# Mutating a minibinder against a MurR/RpiR family regulator

The starting design was a 71-residue minibinder set against a MurR/RpiR family transcriptional regulator from Enterobacterales.

Target sequence: DESSPPEPPPEILNMLTMVNTQALQQLAMQTSSDDLERAVALLGEAENIYVIGLRRSFSVASYLTYALRHLDRKAFLIDGLGGMFTEQLSLVGPKDVVVAVSFSPYA

Starting binder: MDDELDPSGLTLRERRRLARVLGATLDRAAVEDPDFIIGIFRKDDDEPILLPVASDAVADAVREVHRRDRQ

Structure prediction before any mutation:
Amino acid sequence: DESSPPEPPPEILNMLTMVNTQALQQLAMQTSSDDLERAVALLGEAENIYVIGLRRSFSVASYLTYALRHLDRKAFLIDGLGGMFTEQLSLVGPKDVVVAVSFSPYA
Amino acid sequence: MDDELDPSGLTLRERRRLARVLGATLDRAAVEDPDFIIGIFRKDDDEPILLPVASDAVADAVREVHRRDRQ
């Protein structure tokens, strides 16, 4: 049977794969189609899109910013320069959208 | 007219592309830490959009589904 590998994968990789698969399955079950469509509409309507990603969120925020620029959106990454995001948010106009990526400490 | 769901000025192609980008973003966040929230805020909107969970009720549903997944 050619579907059986001659050597087992590393146990660490196997464990991470299982955990990631569960996370993606739960994401699919938790995400409302209505909310996703509303989010798409907001992103498409936005004059400027400001993406905030602190610490661990930086990689996700960076991806989103880059991907939005590929779709010709005016996306700007805010990398959490020590408390300055509140002041920057005060400059956000009524046609602008802010996207914040947050893990565990939801504050 | 029945285009309440029609985003202001977005074509179907643009919506699909944005949805793919947002979906990929959610996937990346979930892999990094499944305990995440992405909030989308607009100044004049009373309620932000929260992904993947919009309310405490959804959070409770997630715990229930996780429990069932052990079957």
């Amino acid at each position: 049977d050619e579907s059986s590998p001659p050597e087992p994968p590393p146990e660490i990789l196997n464990m991470l794969t299982m955990v990631n698969t569960q996370a993606l399955q739960q994401l699919a079950m938790q995400t409302s189609s209505d909310d996703l469509e509303r989010a798409v509409a907001l992103l498409g309507e936005a004059e400027n899109i400001y993406v905030i990603g602190l610490r661990r969120s930086f990689s996700v925020a960076s991806y989103l910013t880059y991907a939005l620029r590929h779709l010709d959106r005016k996306a700007f990454l805010i990398d959490g320069l020590g408390g300055m995001f509140t002041e920057q948010l005060s400059l956000v106009g009524p046609k602008d959208v802010v996207v914040a990526v947050s893990f565990s400490p939801y504050a | 007219m029945d285009d309440e769901l029609d985003p202001s000025g977005l074509t179907l192609r643009e919506r699909r592309r944005l949805a793919r980008v947002l979906g990929a973003t959610l996937d990346r966040a979930a892999v990094e830490d499944p305990d995440f929230i992405i909030g989308i805020f607009r100044k004049d909107d009373d309620e932000p959009i929260l992904l993947p969970v919009a309310s405490d009720a959804v959070a409770d549903a997630v715990r229930e589904v996780h429990r069932r997944d052990r079957q």

Every structure here was modeled, and every verdict on binding is a prediction drawn from the modeled interface rather than a measurement.

The binder's first helix lay across target residues including L24, L27, V40, Y63 and L71. At its end, binder E32 and D33 formed salt bridges with target R56. The first strand paired with the target backbone at V98, A100 and S102, and the second rested against the target helix spanning D35 to L42.

## P to M at position 34, D to Y at position 35

In the loop before the first strand, binder P34 grazed target A23, and binder D35 made a backbone hydrogen bond to target Y106. Bottom line on the pair: predicted binding unaffected. M34 only brushed target Q26, while Y35 bonded backbone to backbone with target S104, a link that probably needs no particular side chain.

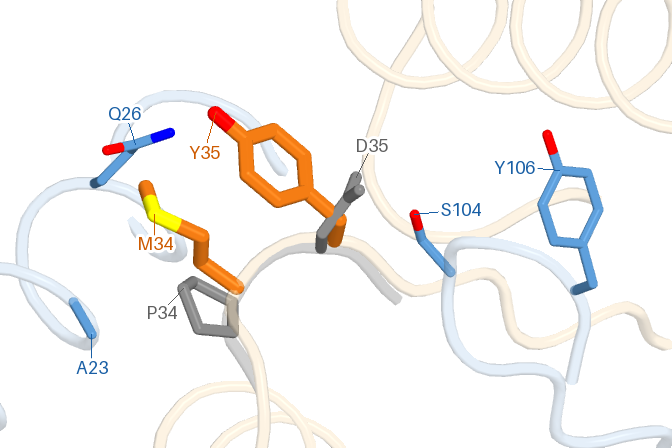
D to Y at 35 and P to M at 34 near target A23, Q26, S104 and Y106, with old side chains gray, new ones orange and target residues blue. Here and below, any dashes link polar atoms that lie close in one sampled model; some don't hold up in repeat predictions, and the text doesn't count them.

## E to D at position 14

Binder E14, in the first helix, formed a salt bridge with target R73. Scored the D14 variant; predicted verdict: inconsequential. The shorter acid still reached target R73, so the extra length seemed unnecessary.

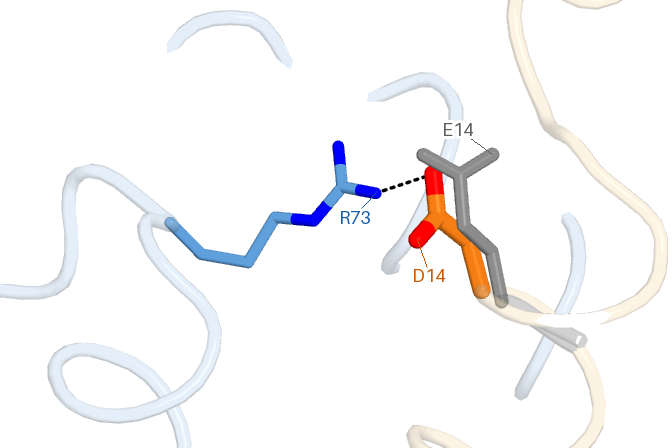
E to D at 14 beside target R73.

## S to G at position 8, V to F at position 21, I to W at position 37

Binder loop residue S8 touched target E45, helical V21 met target A67 and L71, and strand residue I37 met target S102 and Y106. The three mutations left predicted binding to the target unchanged. G8 made only glancing contacts, F21 added target H70, and W37 reached target A100 while keeping the backbone bond to target S102. Extra aromatic surface brought no evident net benefit.

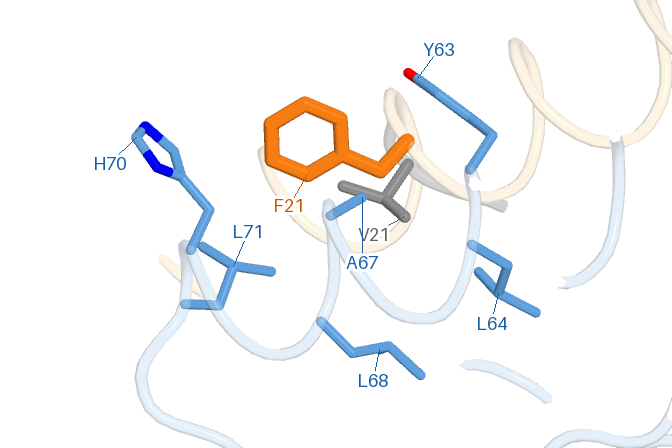
V to F at 21 among target Y63, L64, A67, L68, H70 and L71.

## L to K at position 22

The binder was altered at L22, which sat midway along the first helix against target L36. Its predicted grip on the target was thereby greatly loosened. The variant could not be placed reliably, leaving no new contacts to read. Most likely, this hydrophobic patch could not compensate for burying a lysine's charge.

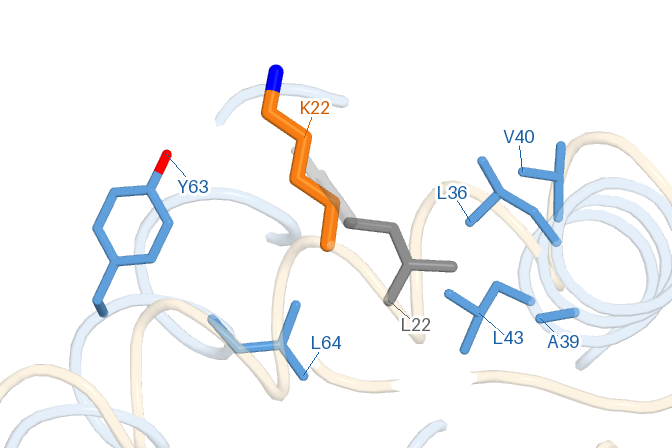
L to K at 22, laid onto the earlier design's pose, near target L36, A39, V40 and L43.

## D to S at position 33, I to V at position 37

Binder D33 paired with target R56 and touched target F103, while binder I37 contacted target S102 and Y106. Bottom line on these mutations: modeled binding about the same. S33 gave up the salt bridge but stayed against target F103, and V37 kept the backbone bond to target S102. Binder E32 may have been partner enough for the arginine.

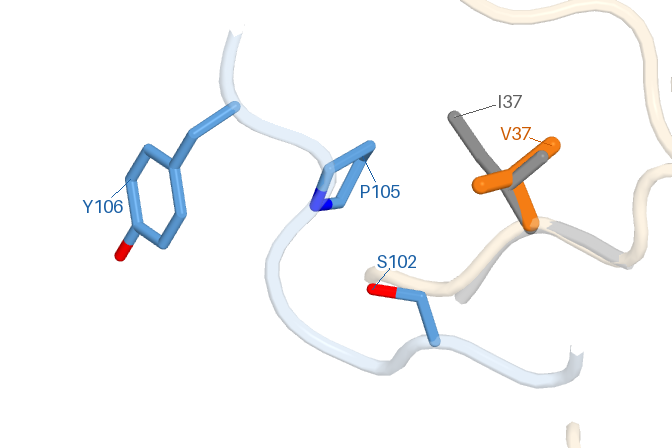
I to V at 37 beside target S102, P105 and Y106.

## L to P at position 26, E to M at position 47, V to F at position 62

Binder L26, in the first helix, rested on target L27. Neither E47 in a binder loop nor V62 in the second helix had a steady partner. Scored the triple variant; predicted verdict: detrimental.

The pose shifted. P26 had no lasting contact, M47 grazed target Q22, and F62 settled on target Y63, which binder A24 and T25 no longer touched. Proline may have disrupted the helix's hydrogen bonding, or phenylalanine may have crowded that helix aside; this variant could not separate the two.

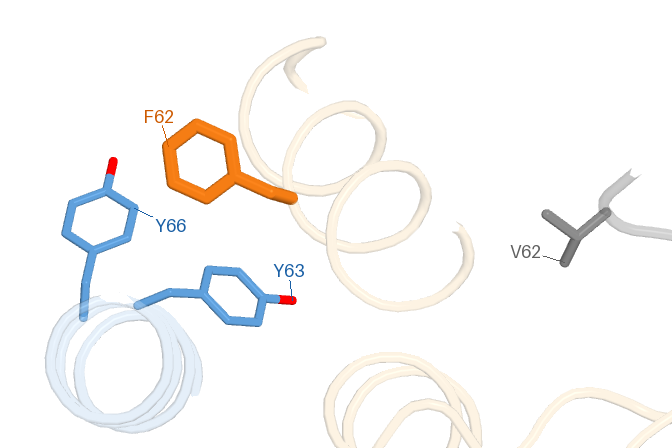
V to F at 62 near target Y63 and Y66, with the old binder laid onto the new pose.

## I to V at position 37, G to A at position 39, I to V at position 40

Along the first strand, binder I37 and G39 made backbone bonds to target S102 and A100, and binder I40 nestled against target A39, L42 and V99. Together the mutations strengthened predicted binding, and this variant replaced the starting design as the current lead.

All those contacts persisted, and binder K43 moved from target P94 to V92. Valine keeps isoleucine's strand-favoring branched shape with less bulk, which may have eased the fit, but no single mutation could be credited.

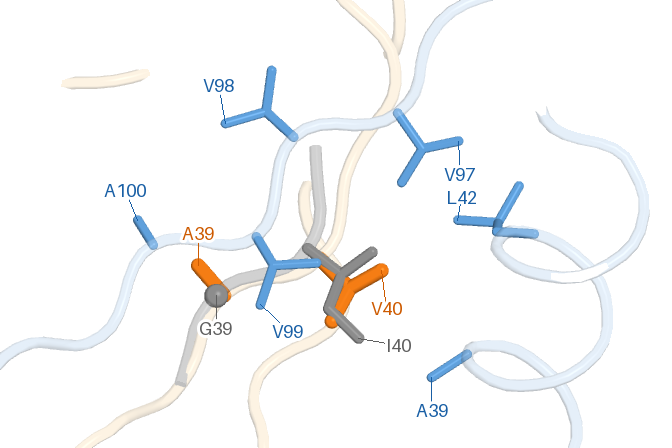
I to V at 40 and G to A at 39 against target A39, L42 and V97 to A100.

## I to A at position 49, V to D at position 53

The binder was altered at second-strand I49, which covered target D35, R38, A39 and L42, and at loop residue V53, which skimmed target Q30. Its modeled grip was kept as it was. A49 retained only target A39. D53 made a backbone bond to target Q30 but brought its negative charge near target D35, so gains and losses may have canceled.

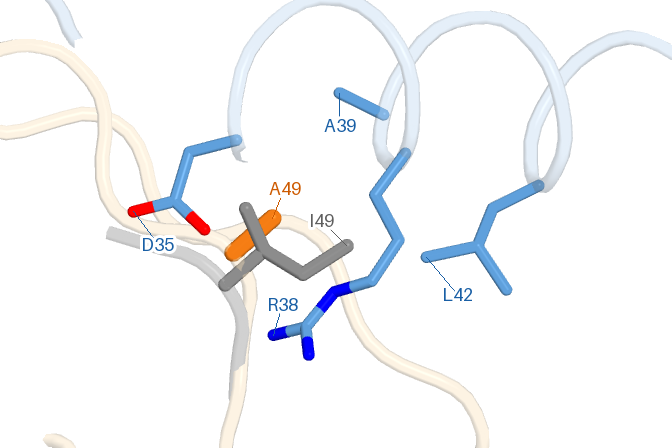
I to A at 49 facing target D35, R38, A39 and L42.

## D to S at position 33, D to G at position 44, A to L at position 59

Binder D33 contacted target R56 and F103, whereas loop residue D44 and second-helix A59 had no steady contact with the target. Bottom line on the trio: predicted binding unaffected. S33 again lost the salt bridge, and G44 and L59 found no partners, further suggesting that this bridge was dispensable.

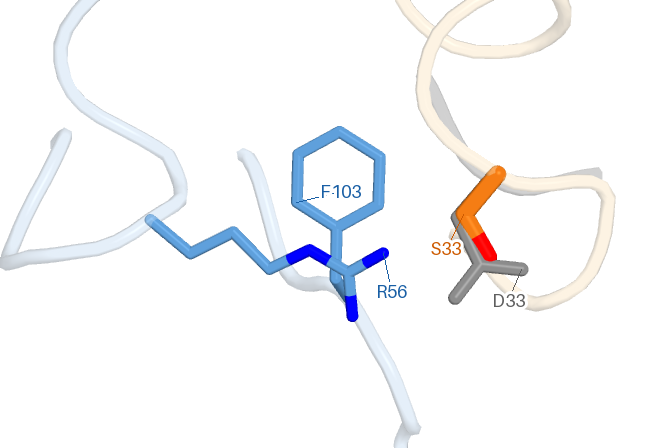
D to S at 33 beside target R56 and F103.

## A to G at position 39

Binder A39, in the first strand, paired its backbone with target A100. Scored the G39 variant; predicted verdict: beneficial. It became the current lead, with V37 and V40 retained.

The backbone bond held, and binder L18, R42 and K43 gained contacts with target R73, V97 and G93, respectively, although K43 left target V92. Glycine is usually a poor strand former, but removing a methyl may have let this strand seat better. The earlier gain therefore appeared to come from one or both valines.

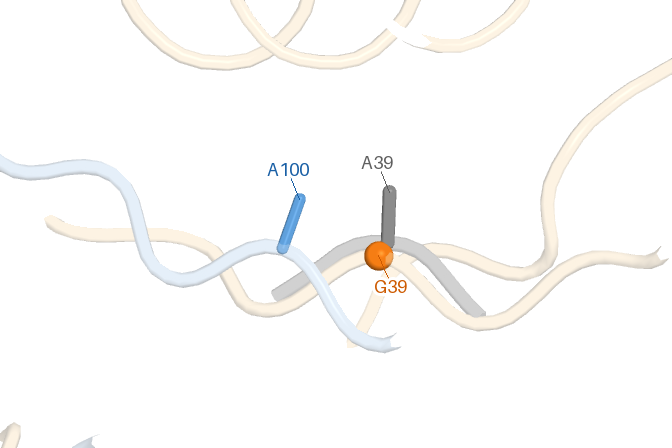
A to G at 39 opposite target A100.

## V to A at position 21, D to V at position 69

Binder V21 lay against target A67 and L71, and binder D69, late in the second helix, lay against target L89 and V92. The two mutations strengthened predicted binding, and both were carried into the current lead.

A21 only lightly touched its target neighbors, while V69 kept both partners. Replacing a carboxylate beside two hydrophobic residues was a plausible source of the gain, as was alanine's greater preference for helices. Neither mutation was tested alone.

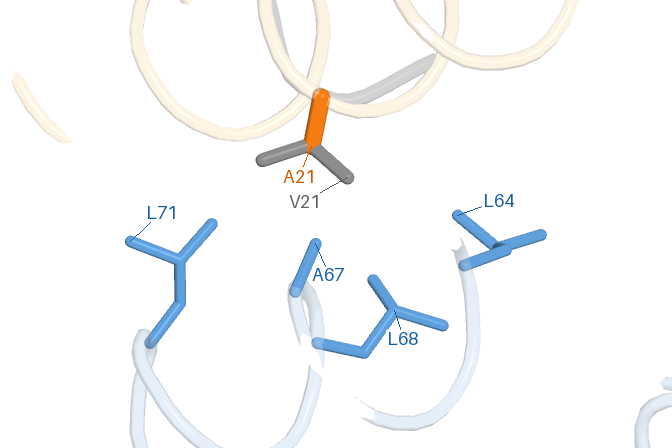
V to A at 21 near target L64, A67, L68 and L71.

## D to E at position 35, V to A at position 37, A to P at position 57

The binder was altered at D35 and V37, which hydrogen-bonded to target S104 and S102, and at second-helix A57, which had no steady partner. Its predicted grip stayed as it was. E35 and A37 preserved their backbone pairing, apparently the main job of these positions. P57 stayed clear of the target, though neighboring binder V58 lost its bond to target S102.

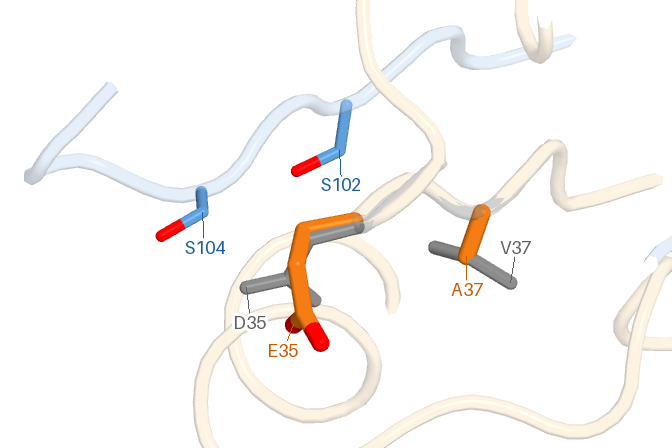
D to E at 35 and V to A at 37 alongside target S102 and S104.

## A to K at position 19, R to Q at position 28, I to L at position 49

In the first helix, binder A19 grazed target V40 and binder R28 hydrogen-bonded to target Y63. Binder I49 covered target D35, R38, A39 and L42. The mutations left computed binding essentially unchanged.

K19 lay along target L36 and V40 and formed a salt bridge with target E37. Q28 bonded to the backbone of target S59, and L49 lost target L42. The new bridge may have added little because water competes for charged groups.

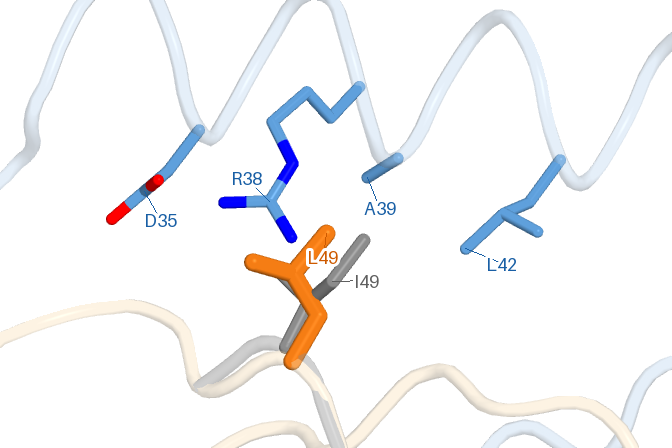
I to L at 49 facing target D35, R38, A39 and L42.

## D to S at position 33, F to L at position 41, V to T at position 58

Binder D33 paired with target R56, first-strand F41 contacted target V98, and second-helix V58 met target S102 to S104. Bottom line on this set: no real change in predicted binding. S33 again lacked the salt bridge, L41 kept both packing and backbone pairing with target V98, and T58 still bonded to target S102. An aromatic ring seemed unnecessary at position 41.

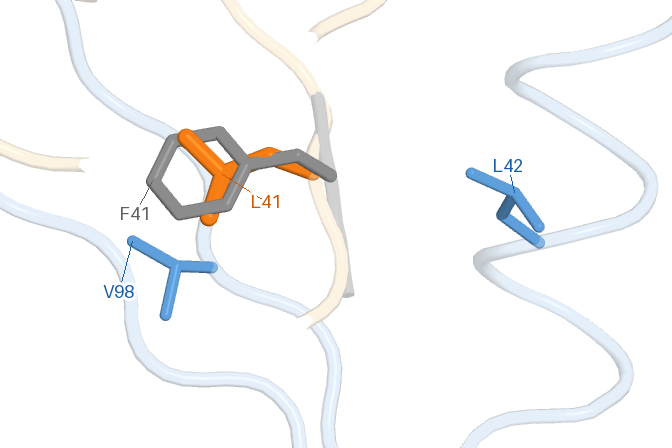
F to L at 41 near target L42 and V98.

## D to P at position 27, R to K at position 28, F to R at position 36

In the first helix, binder D27 touched target L24 and binder R28 bonded to target Y63. Binder F36, opening the first strand, sat against target L27 and F103. Scored the combined variant; predicted verdict: strongly detrimental.

R36 turned to target V101 and S102 and placed a positive charge near target R56. P27 touched target L27, K28 lost the hydrogen bond, and binder A29 and E32 came off target F103. Charge repulsion and lost aromatic packing were likely causes, though proline in the helix could also have contributed.

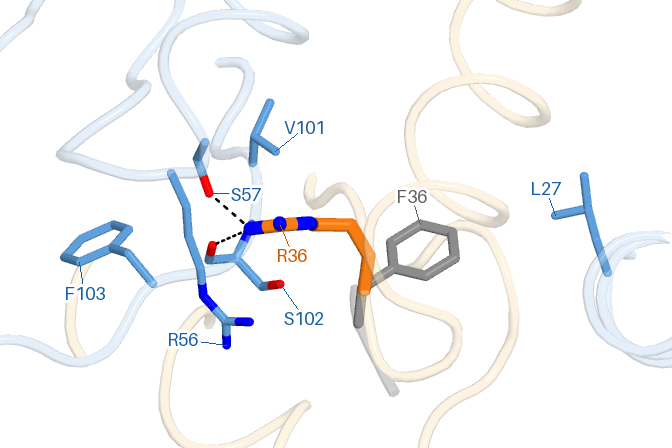
F to R at 36 among target L27, R56, S57 and V101 to F103.

## L to N at position 50, V to T at position 58, V to W at position 69

The binder was altered at second-strand L50, which brushed target D35; at V58, beside target S102 to S104; and at V69, against target L89 and V92. Its predicted grip was thereby loosened.

N50 remained peripheral, and T58 kept only target F103. W69 added target V98 and a bond to the backbone of target L89, but binder R68 lost target F85. Since T58 had been tolerated in another combination, tryptophan's bulk or asparagine's poor fit in a strand seemed the likelier cause.

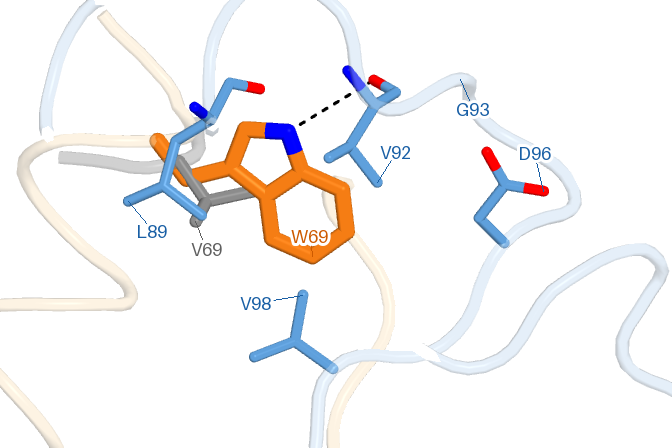
V to W at 69 near target L89, V92, G93, D96 and V98.

## R to K at position 42

Binder R42, in the loop after the first strand, leaned on target L42. Bottom line on the swap: predicted binding unaffected. K42 made the same contact, presumably because lysine offers a similar aliphatic stem and charge.

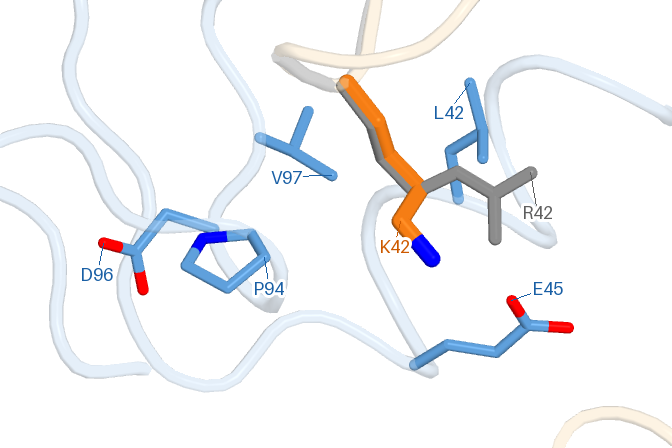
R to K at 42 near target L42, E45, P94, D96 and V97.

## L to S at position 10, R to L at position 15, L to I at position 18

Binder loop residue L10 touched target G44. In the first helix, binder R15 skimmed target V40, and binder L18 met target V40, L71 and R73. Scored this variant; predicted verdict: inconsequential. S10 lost steady contact, L15 settled on target V40, and I18 met target V40 and L43. The new hydrophobic packing may have offset what was lost.

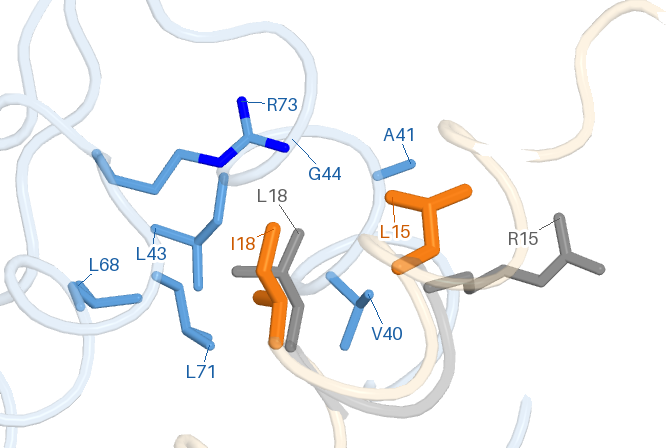
L to I at 18 and R to L at 15 near target V40, L43, G44, L71 and R73.

## The resulting design and what the target favors

The best design was the lead made by V to A at position 21 and D to V at position 69. It also carried I to V at positions 37 and 40, with glycine restored at 39. Its predicted binding was far better than the starting design's, and its interface was modeled with confidence.

Final binder: MDDELDPSGLTLRERRRLARALGATLDRAAVEDPDFVIGVFRKDDDEPILLPVASDAVADAVREVHRRVRQ

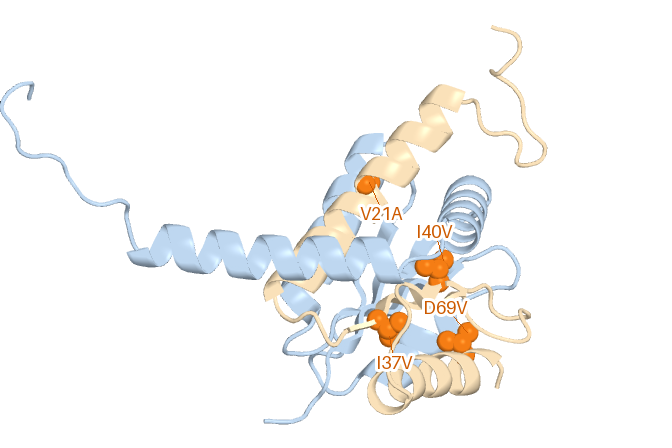
The final complex, with the target pale blue, the binder pale orange and side chains that differ from the start as orange spheres.

The predictions favor a binder whose backbone pairs with target S104, S102, A100 and V98 through positions 35, 37, 39 and 41. Side chains at 35, 37 and 41 could vary, but glycine was preferred over alanine at 39. The best design placed a compact valine at 40, facing target A39, L42 and V99, and another at 69, facing target L89 and V92. Those valines arrived with other mutations, so their individual shares remain uncertain.

Around that strand, the predictions favor hydrophobic anchors: most clearly binder L22 on target L36, and probably L26 on target L27 and F36 against target L27 and F103. Binder position 33 did not need its salt bridge while E32 remained, and positions 21 and 49 tolerated different sizes. They argue against lysine at 22 and, less certainly because the mutations came in groups, against positive charge at 36 near target R56, proline within the first helix, and large aromatic side chains at 62 or 69.